Client: The target is an HTH cro/C1-type domain-containing protein from Bacillaceae: MEFGPILRKMRKSAGLSQEDMAHELHMSISNISRLETGKYELKAIDLLNWVNVTGSQEVLAAMVLGVDVGMLQHALDLISTMAVGFIGGIINGFF
The starting nanobody, numbered sequentially, is: DVQLVESGGGLVQPGGSLRLSCAASESIVSLYPMAWYRQGPGEQRELVAVIFPRGTTKYADSVKGRFTISRDNAKNMVYLLMSNLRPEDTAVYYCNRINGEPWGQGTQVTVSS

A model of the two together, with the target as the first chain:
Amino acid sequence: MEFGPILRKMRKSAGLSQEDMAHELHMSISNISRLETGKYELKAIDLLNWVNVTGSQEVLAAMVLGVDVGMLQHALDLISTMAVGFIGGIINGFF
Amino acid sequence: DVQLVESGGGLVQPGGSLRLSCAASESIVSLYPMAWYRQGPGEQRELVAVIFPRGTTKYADSVKGRFTISRDNAKNMVYLLMSNLRPEDTAVYYCNRINGEPWGQGTQVTVSS
Repeated sequence: MEFGPILRKMRKSAGLSQEDMAHELHMSISNISRLETGKYELKAIDLLNWVNVTGSQEVLAAMVLGVDVGMLQHALDLISTMAVGFIGGIINGFF
Repeated sequence: DVQLVESGGGLVQPGGSLRLSCAASESIVSLYPMAWYRQGPGEQRELVAVIFPRGTTKYADSVKGRFTISRDNAKNMVYLLMSNLRPEDTAVYYCNRINGEPWGQGTQVTVSS
């Protein structure tokens, strides 16, 4: 599974630029870009920090439960044109 | 259970200002993205502003330049300073962490001439 595209979707859904994400994670913009393009190995702690900063705990839960991550990314793309609070309520209701 | 208590709402004239406060029962304000949402009559709850753990802020286009989100980590408080209020800002305002539950009762803001 390629985590890079999922990480990018989490960041974009939160409305964060790569510069914002670098600031929030105490990382360089270069490191953010390499994680999103799959050029760096994703460590578990990096994923957890990414999830925490973006508020994307539902994405992590979906990965653990074996739900199709491609379907979740597509839903996140549709949802990024809507209010984040509405989406959060719907996803939490499924758990 | 995290409890969220919103306050500071009221009736205000167009162009007026209000400062909303959010008290959280647990130390979550510094750990998670915290947000203000609003829900107008017959509408769905919408995101208004977010403050991220290290201070990045983001706003809905409809409130940019008029609203400011802030927080006090020591007091576990989140604030929304609303300026130049318009009738379309009329709503019940809620705070929460992003994707969080449960919700508080909210605080009513009514902007009317």

Consultant: All structures and effects here come from computation, not from experiment.

Client: What happens with G55Y and I98K together in the binder?

Consultant: The calculation favors this variant, which becomes the working design. In CDR2, Y55 keeps glycine's backbone hydrogen bond to target E24. In CDR3, K98 grazes target S13 and A14, besides the T54 and G55 that isoleucine brushed. The pose shifts, and binder R97 gains a hydrogen bond to target Q57. Neither change can be credited alone.

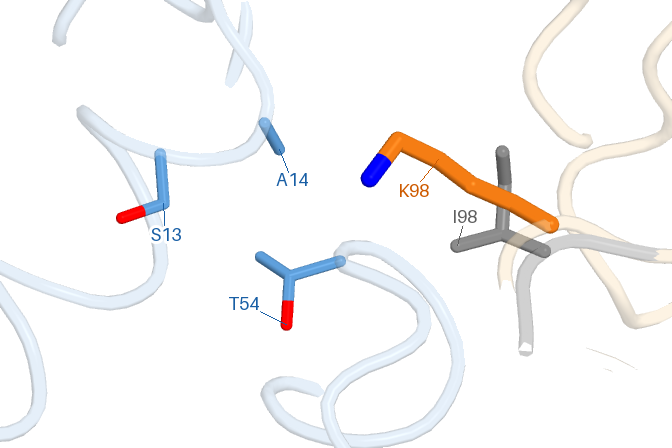
I98K near target S13, A14 and T54, with the old side chain gray, the new one orange and target residues blue. The close-ups each come from a single predicted structure, whose polar contacts are dashed; the text goes by what most predictions agree on, which may be fewer bonds.

Client: And R54K, in CDR2?

Consultant: It scores level with the working design, so arginine stays. Lysine preserves the backbone hydrogen bonds to target H23 and E24 but loses arginine's additional bond to the H23 backbone, and lies against E24 and H26 instead of H23 and E24. Another long, positive side chain seems adequate beside the acidic E24.

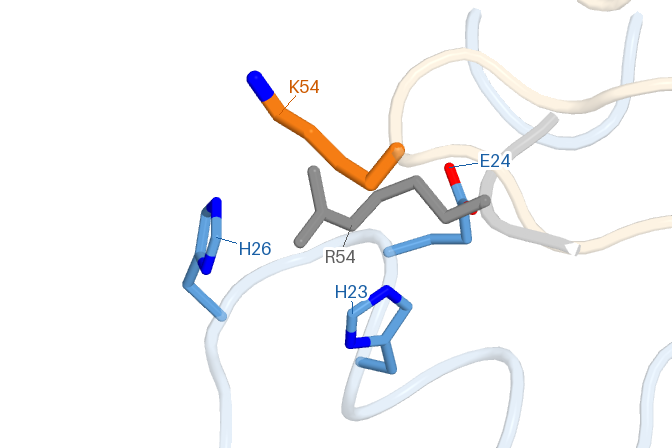
R54K with target H23, E24 and H26.

Client: How about Y55M with R97G?

Consultant: The pair is disfavored. M55 retains the backbone bond to target E24, but G97 cannot reach target Q57. The pose moves, and although binder K98 settles against target G55, binder F52 leaves target V53 and binder N99 loses its bond to the target G55 backbone. Losing arginine may matter, but it is not tested alone here.

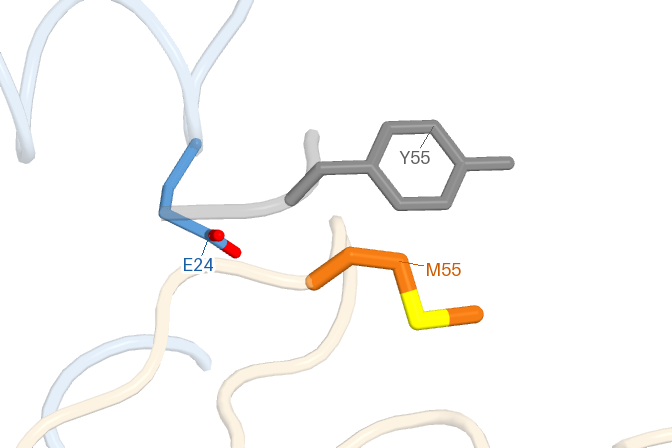
Y55M beside target E24.

Client: What does K98L do?

Consultant: It scores above the working design and is carried forward. Where lysine only skimmed the surface, leucine rests on target A14, whose methyl group plausibly suits a nonpolar neighbor. Binder L31 also gains a backbone hydrogen bond to target N52.

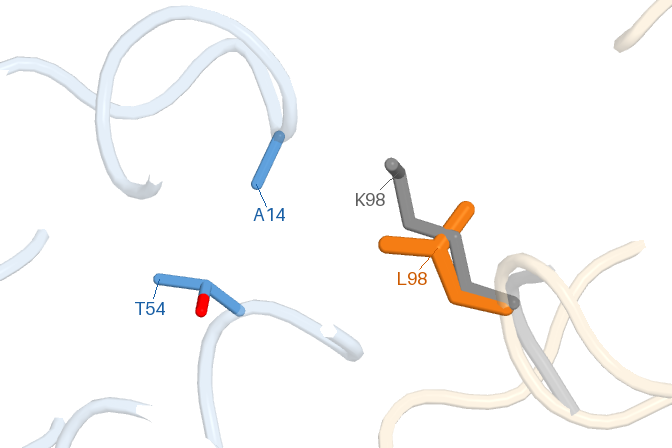
K98L with target A14 and T54.

Client: What about T56I, in CDR2?

Consultant: This one scores below the working design. Isoleucine keeps the backbone bond to target E24 and touches H23 as well as D20 and E24, but lacks the hydroxyl through which threonine also bonds to E24. Extra nonpolar contact apparently cannot replace that bond on an acidic patch.

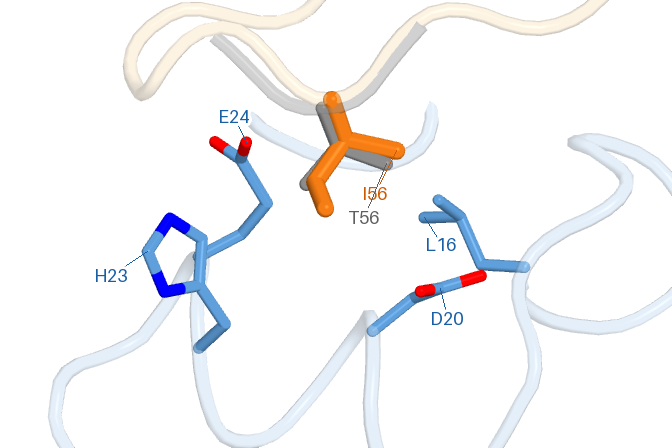
T56I among target L16, D20, H23 and E24.

Client: And R54S?

Consultant: The calculation strongly disfavors it and finds no reliable pose. Serine is probably too short to lie along target H23 and E24 as arginine does, and it gives up the positive charge.

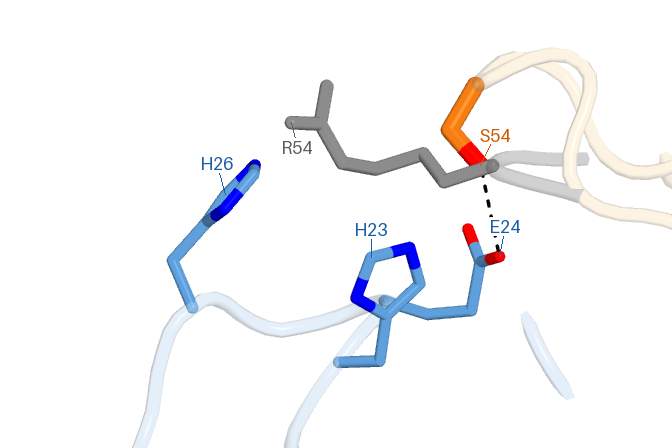
R54S near target H23, E24 and H26.

Client: Suppose L31R, in CDR1, comes with R54I?

Consultant: That variant scores far below the working design. With no dependable pose, it is unclear what becomes of L31's backbone bond to target N52 or R54's contacts with target H23 and E24. The serine result makes position 54 a suspect, though either change could contribute.

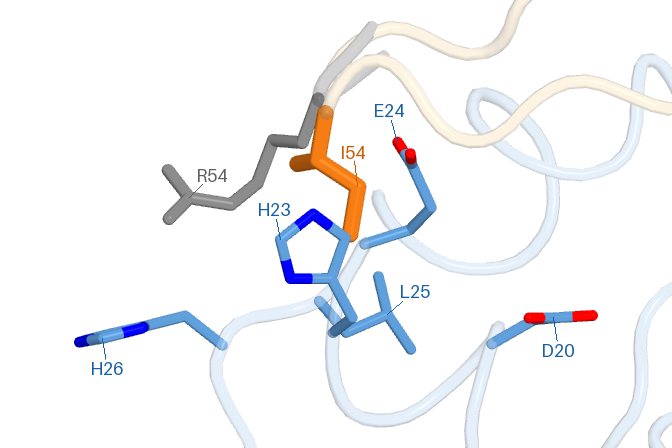
R54I, overlaid on the earlier pose, with target D20, H23, E24, L25 and H26.

Client: How does K58Y fare, in CDR2?

Consultant: It is heavily disfavored, and the model cannot place the binder with confidence. Lysine forms a salt bridge with target D20 that neutral tyrosine cannot make, which suggests this charge pair is an anchor.

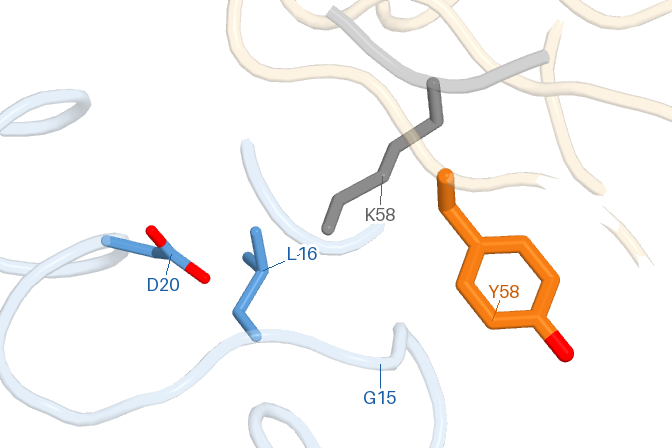
K58Y with target G15, L16 and D20.

Client: And T56R?

Consultant: It falls far below the working design, leaving the pose uncertain. Positive charge might seem to suit target D20 and E24, but threonine fits against both and bonds to E24. Taken with isoleucine, this suggests the position needs a small hydrogen-bonding side chain.

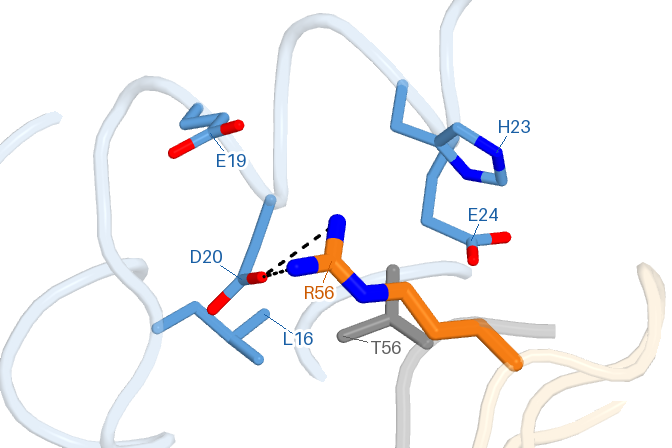
T56R among target L16, E19, D20, H23 and E24.

Client: What comes of Y32F, in CDR1?

Consultant: The calculation is indifferent, so tyrosine remains. Both rings lie against target N52, and the hydroxyl appears to add little.

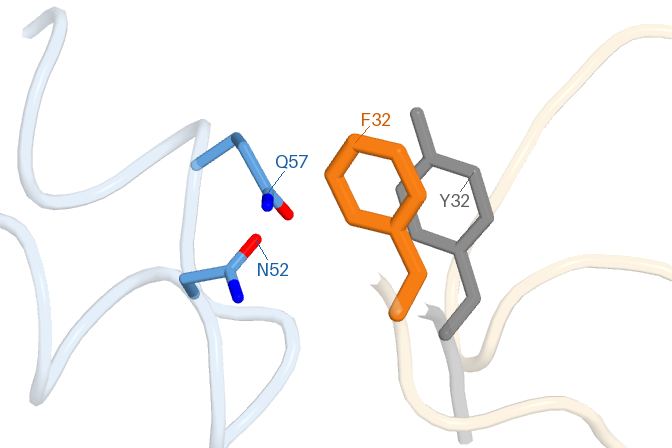
Y32F near target N52 and Q57.

Client: What about P53T, in CDR2?

Consultant: It is disfavored. Proline hardly reaches target E24, whereas threonine bonds to it through both backbone and side chain, and the pose shifts. Those gains do not explain the outcome; perhaps proline's rigidity holds the loop in a useful shape.

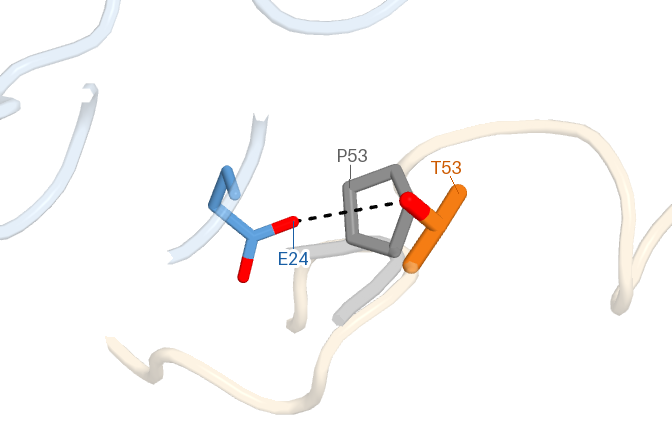
P53T beside target E24.

Client: And R54N combined with R97H?

Consultant: Together they score far below the working design, with no trustworthy pose. One arginine contacts target H23 and E24, and the other bonds to target Q57. Both replacements are shorter and largely uncharged, but their effects cannot be separated.

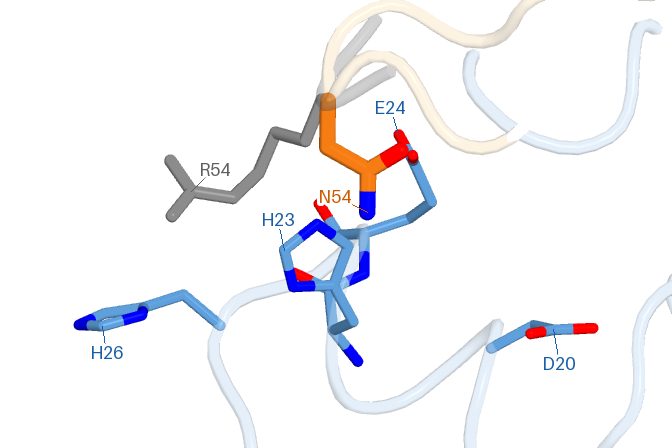
R54N, superimposed on the earlier pose, with target D20, H23, E24 and H26.

Client: What if R54N comes with K58R?

Consultant: The calculation strongly disfavors this too, and no convincing pose emerges. R58 keeps the charge that pairs with target D20, so losing R54's contacts with target H23 and E24 is the likelier cause. Still, arginine at 58 is untested alone.

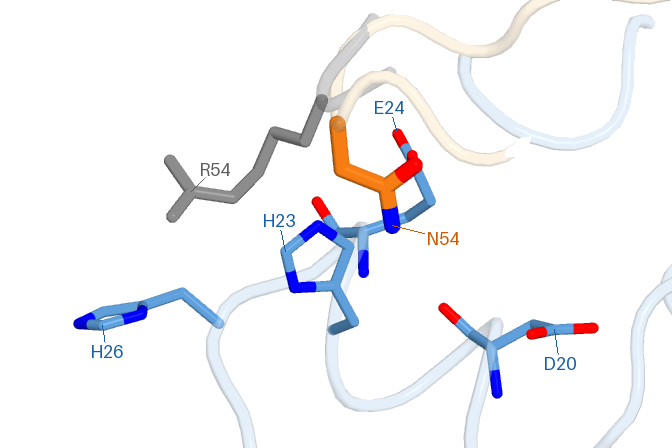
R54N from the K58R pairing, set on the earlier pose, with target D20, H23, E24 and H26.

Client: How about P33A, in CDR1?

Consultant: This change is favored and joins the working design. Proline rests on target V53 but has no backbone NH to donate. Alanine has one, which probably explains its new backbone-to-backbone hydrogen bond with target N52. Binder L31 loses its own bond to N52, while binder P53 now meets target V53 and binder R97 leans on target Q57.

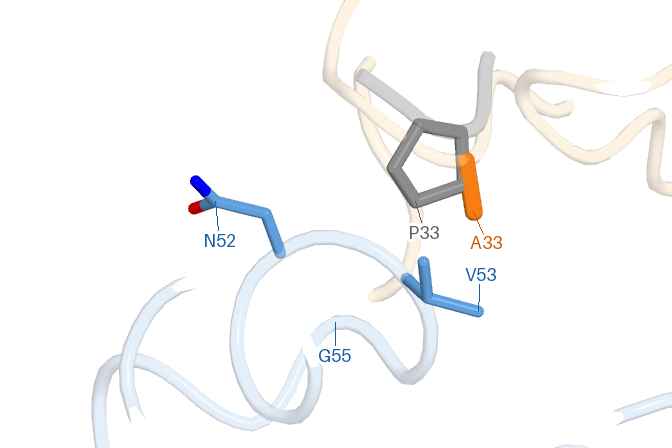
P33A with target N52, V53 and G55.

Client: And R54Y?

Consultant: Tyrosine scores below the working design. It keeps the backbone bonds to target H23 and E24 and, in a shifted pose, lies against E24 and H26. Lysine makes similar contacts without a penalty, so the missing charge may be the difference.

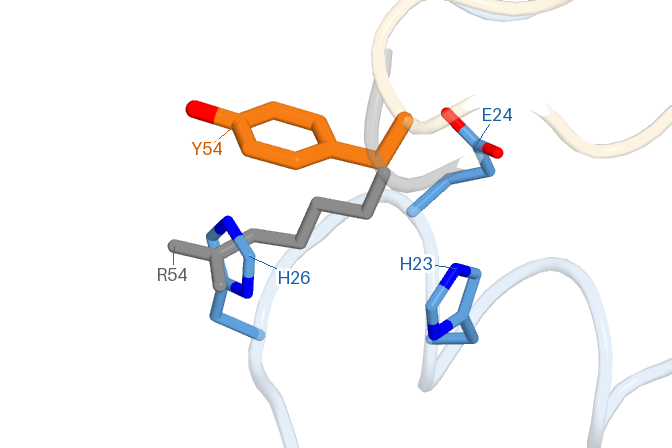
R54Y against target H23, E24 and H26.

Client: What does R97K do, in CDR3?

Consultant: The calculation disfavors it. In the working design, arginine lies against target Q57, hydrogen-bonds to it and forms a salt bridge with target E58. Lysine holds no lasting contact, and the pose moves. Arginine's reach and broad guanidinium group seem to matter beyond charge.

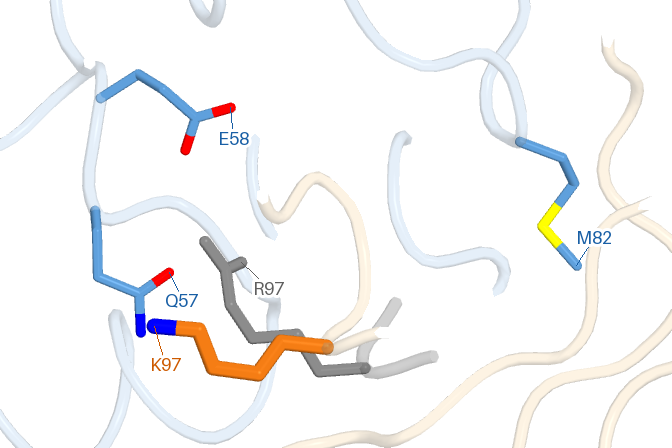
R97K near target Q57, E58 and M82.

Client: And F52E with Y55F, both in CDR2?

Consultant: The variant lands far below the working design and has no reliable pose. F52 sits against target A14, L16, E24 and V53, so glutamate would bring negative charge into a mostly nonpolar site beside another acid. That looks costlier than removing the hydroxyl of Y55, which bonds to target E24 through its backbone, but neither change is isolated.

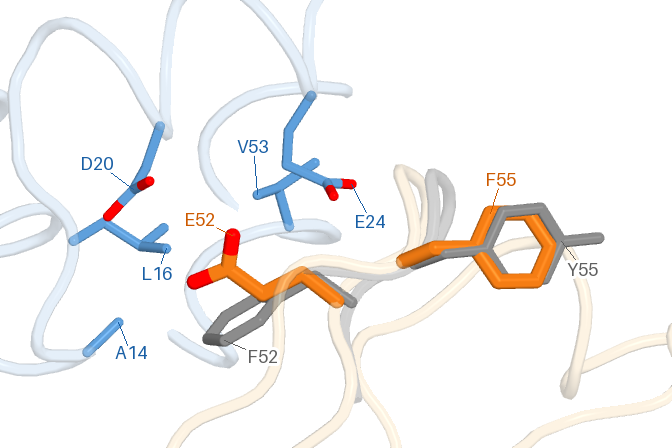
F52E and Y55F, overlaid on the earlier pose, with target A14, L16, D20, E24 and V53.

Client: Which design is best overall?

Consultant: The one carrying P33A, G55Y and I98L relative to the start. It scores far above the starting design, and its interface is confidently predicted: DVQLVESGGGLVQPGGSLRLSCAASESIVSLYAMAWYRQGPGEQRELVAVIFPRYTTKYADSVKGRFTISRDNAKNMVYLLMSNLRPEDTAVYYCNRLNGEPWGQGTQVTVSS

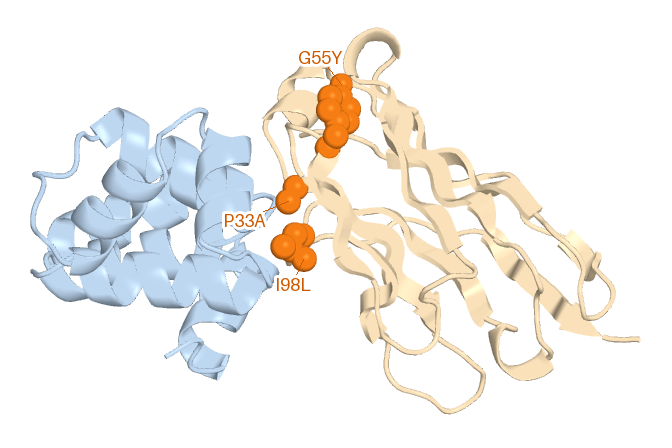
The final complex, with the target pale blue, the binder pale orange and side chains differing from the start as orange spheres.

Client: So what does this target want from a binder?

Consultant: The predictions favor a CDR2 fitted around target D20, H23 and E24. That means a long, positive side chain at binder position 54, a small hydroxyl-bearing threonine at 56 and lysine at 58 to pair with D20. Proline is preferred to threonine at 53, and F52 covers the mostly nonpolar patch beside E24. Y55 bonds through its backbone, and its ring's contribution is unresolved.

In CDR1, they favor an alanine at 33 whose backbone can bond to target N52, with either tyrosine or phenylalanine at 32. In CDR3, they favor arginine at 97 for target Q57 and E58, while N99 bonds to the target G55 backbone. Leucine is preferred to lysine at 98, although its contact with target A14 is not evident in the final model.

The calculation argues against short or neutral residues at 54, larger ones at 56, tyrosine at 58, lysine at 97 and probably an acid at 52. Added contacts alone do not ensure stronger predicted binding.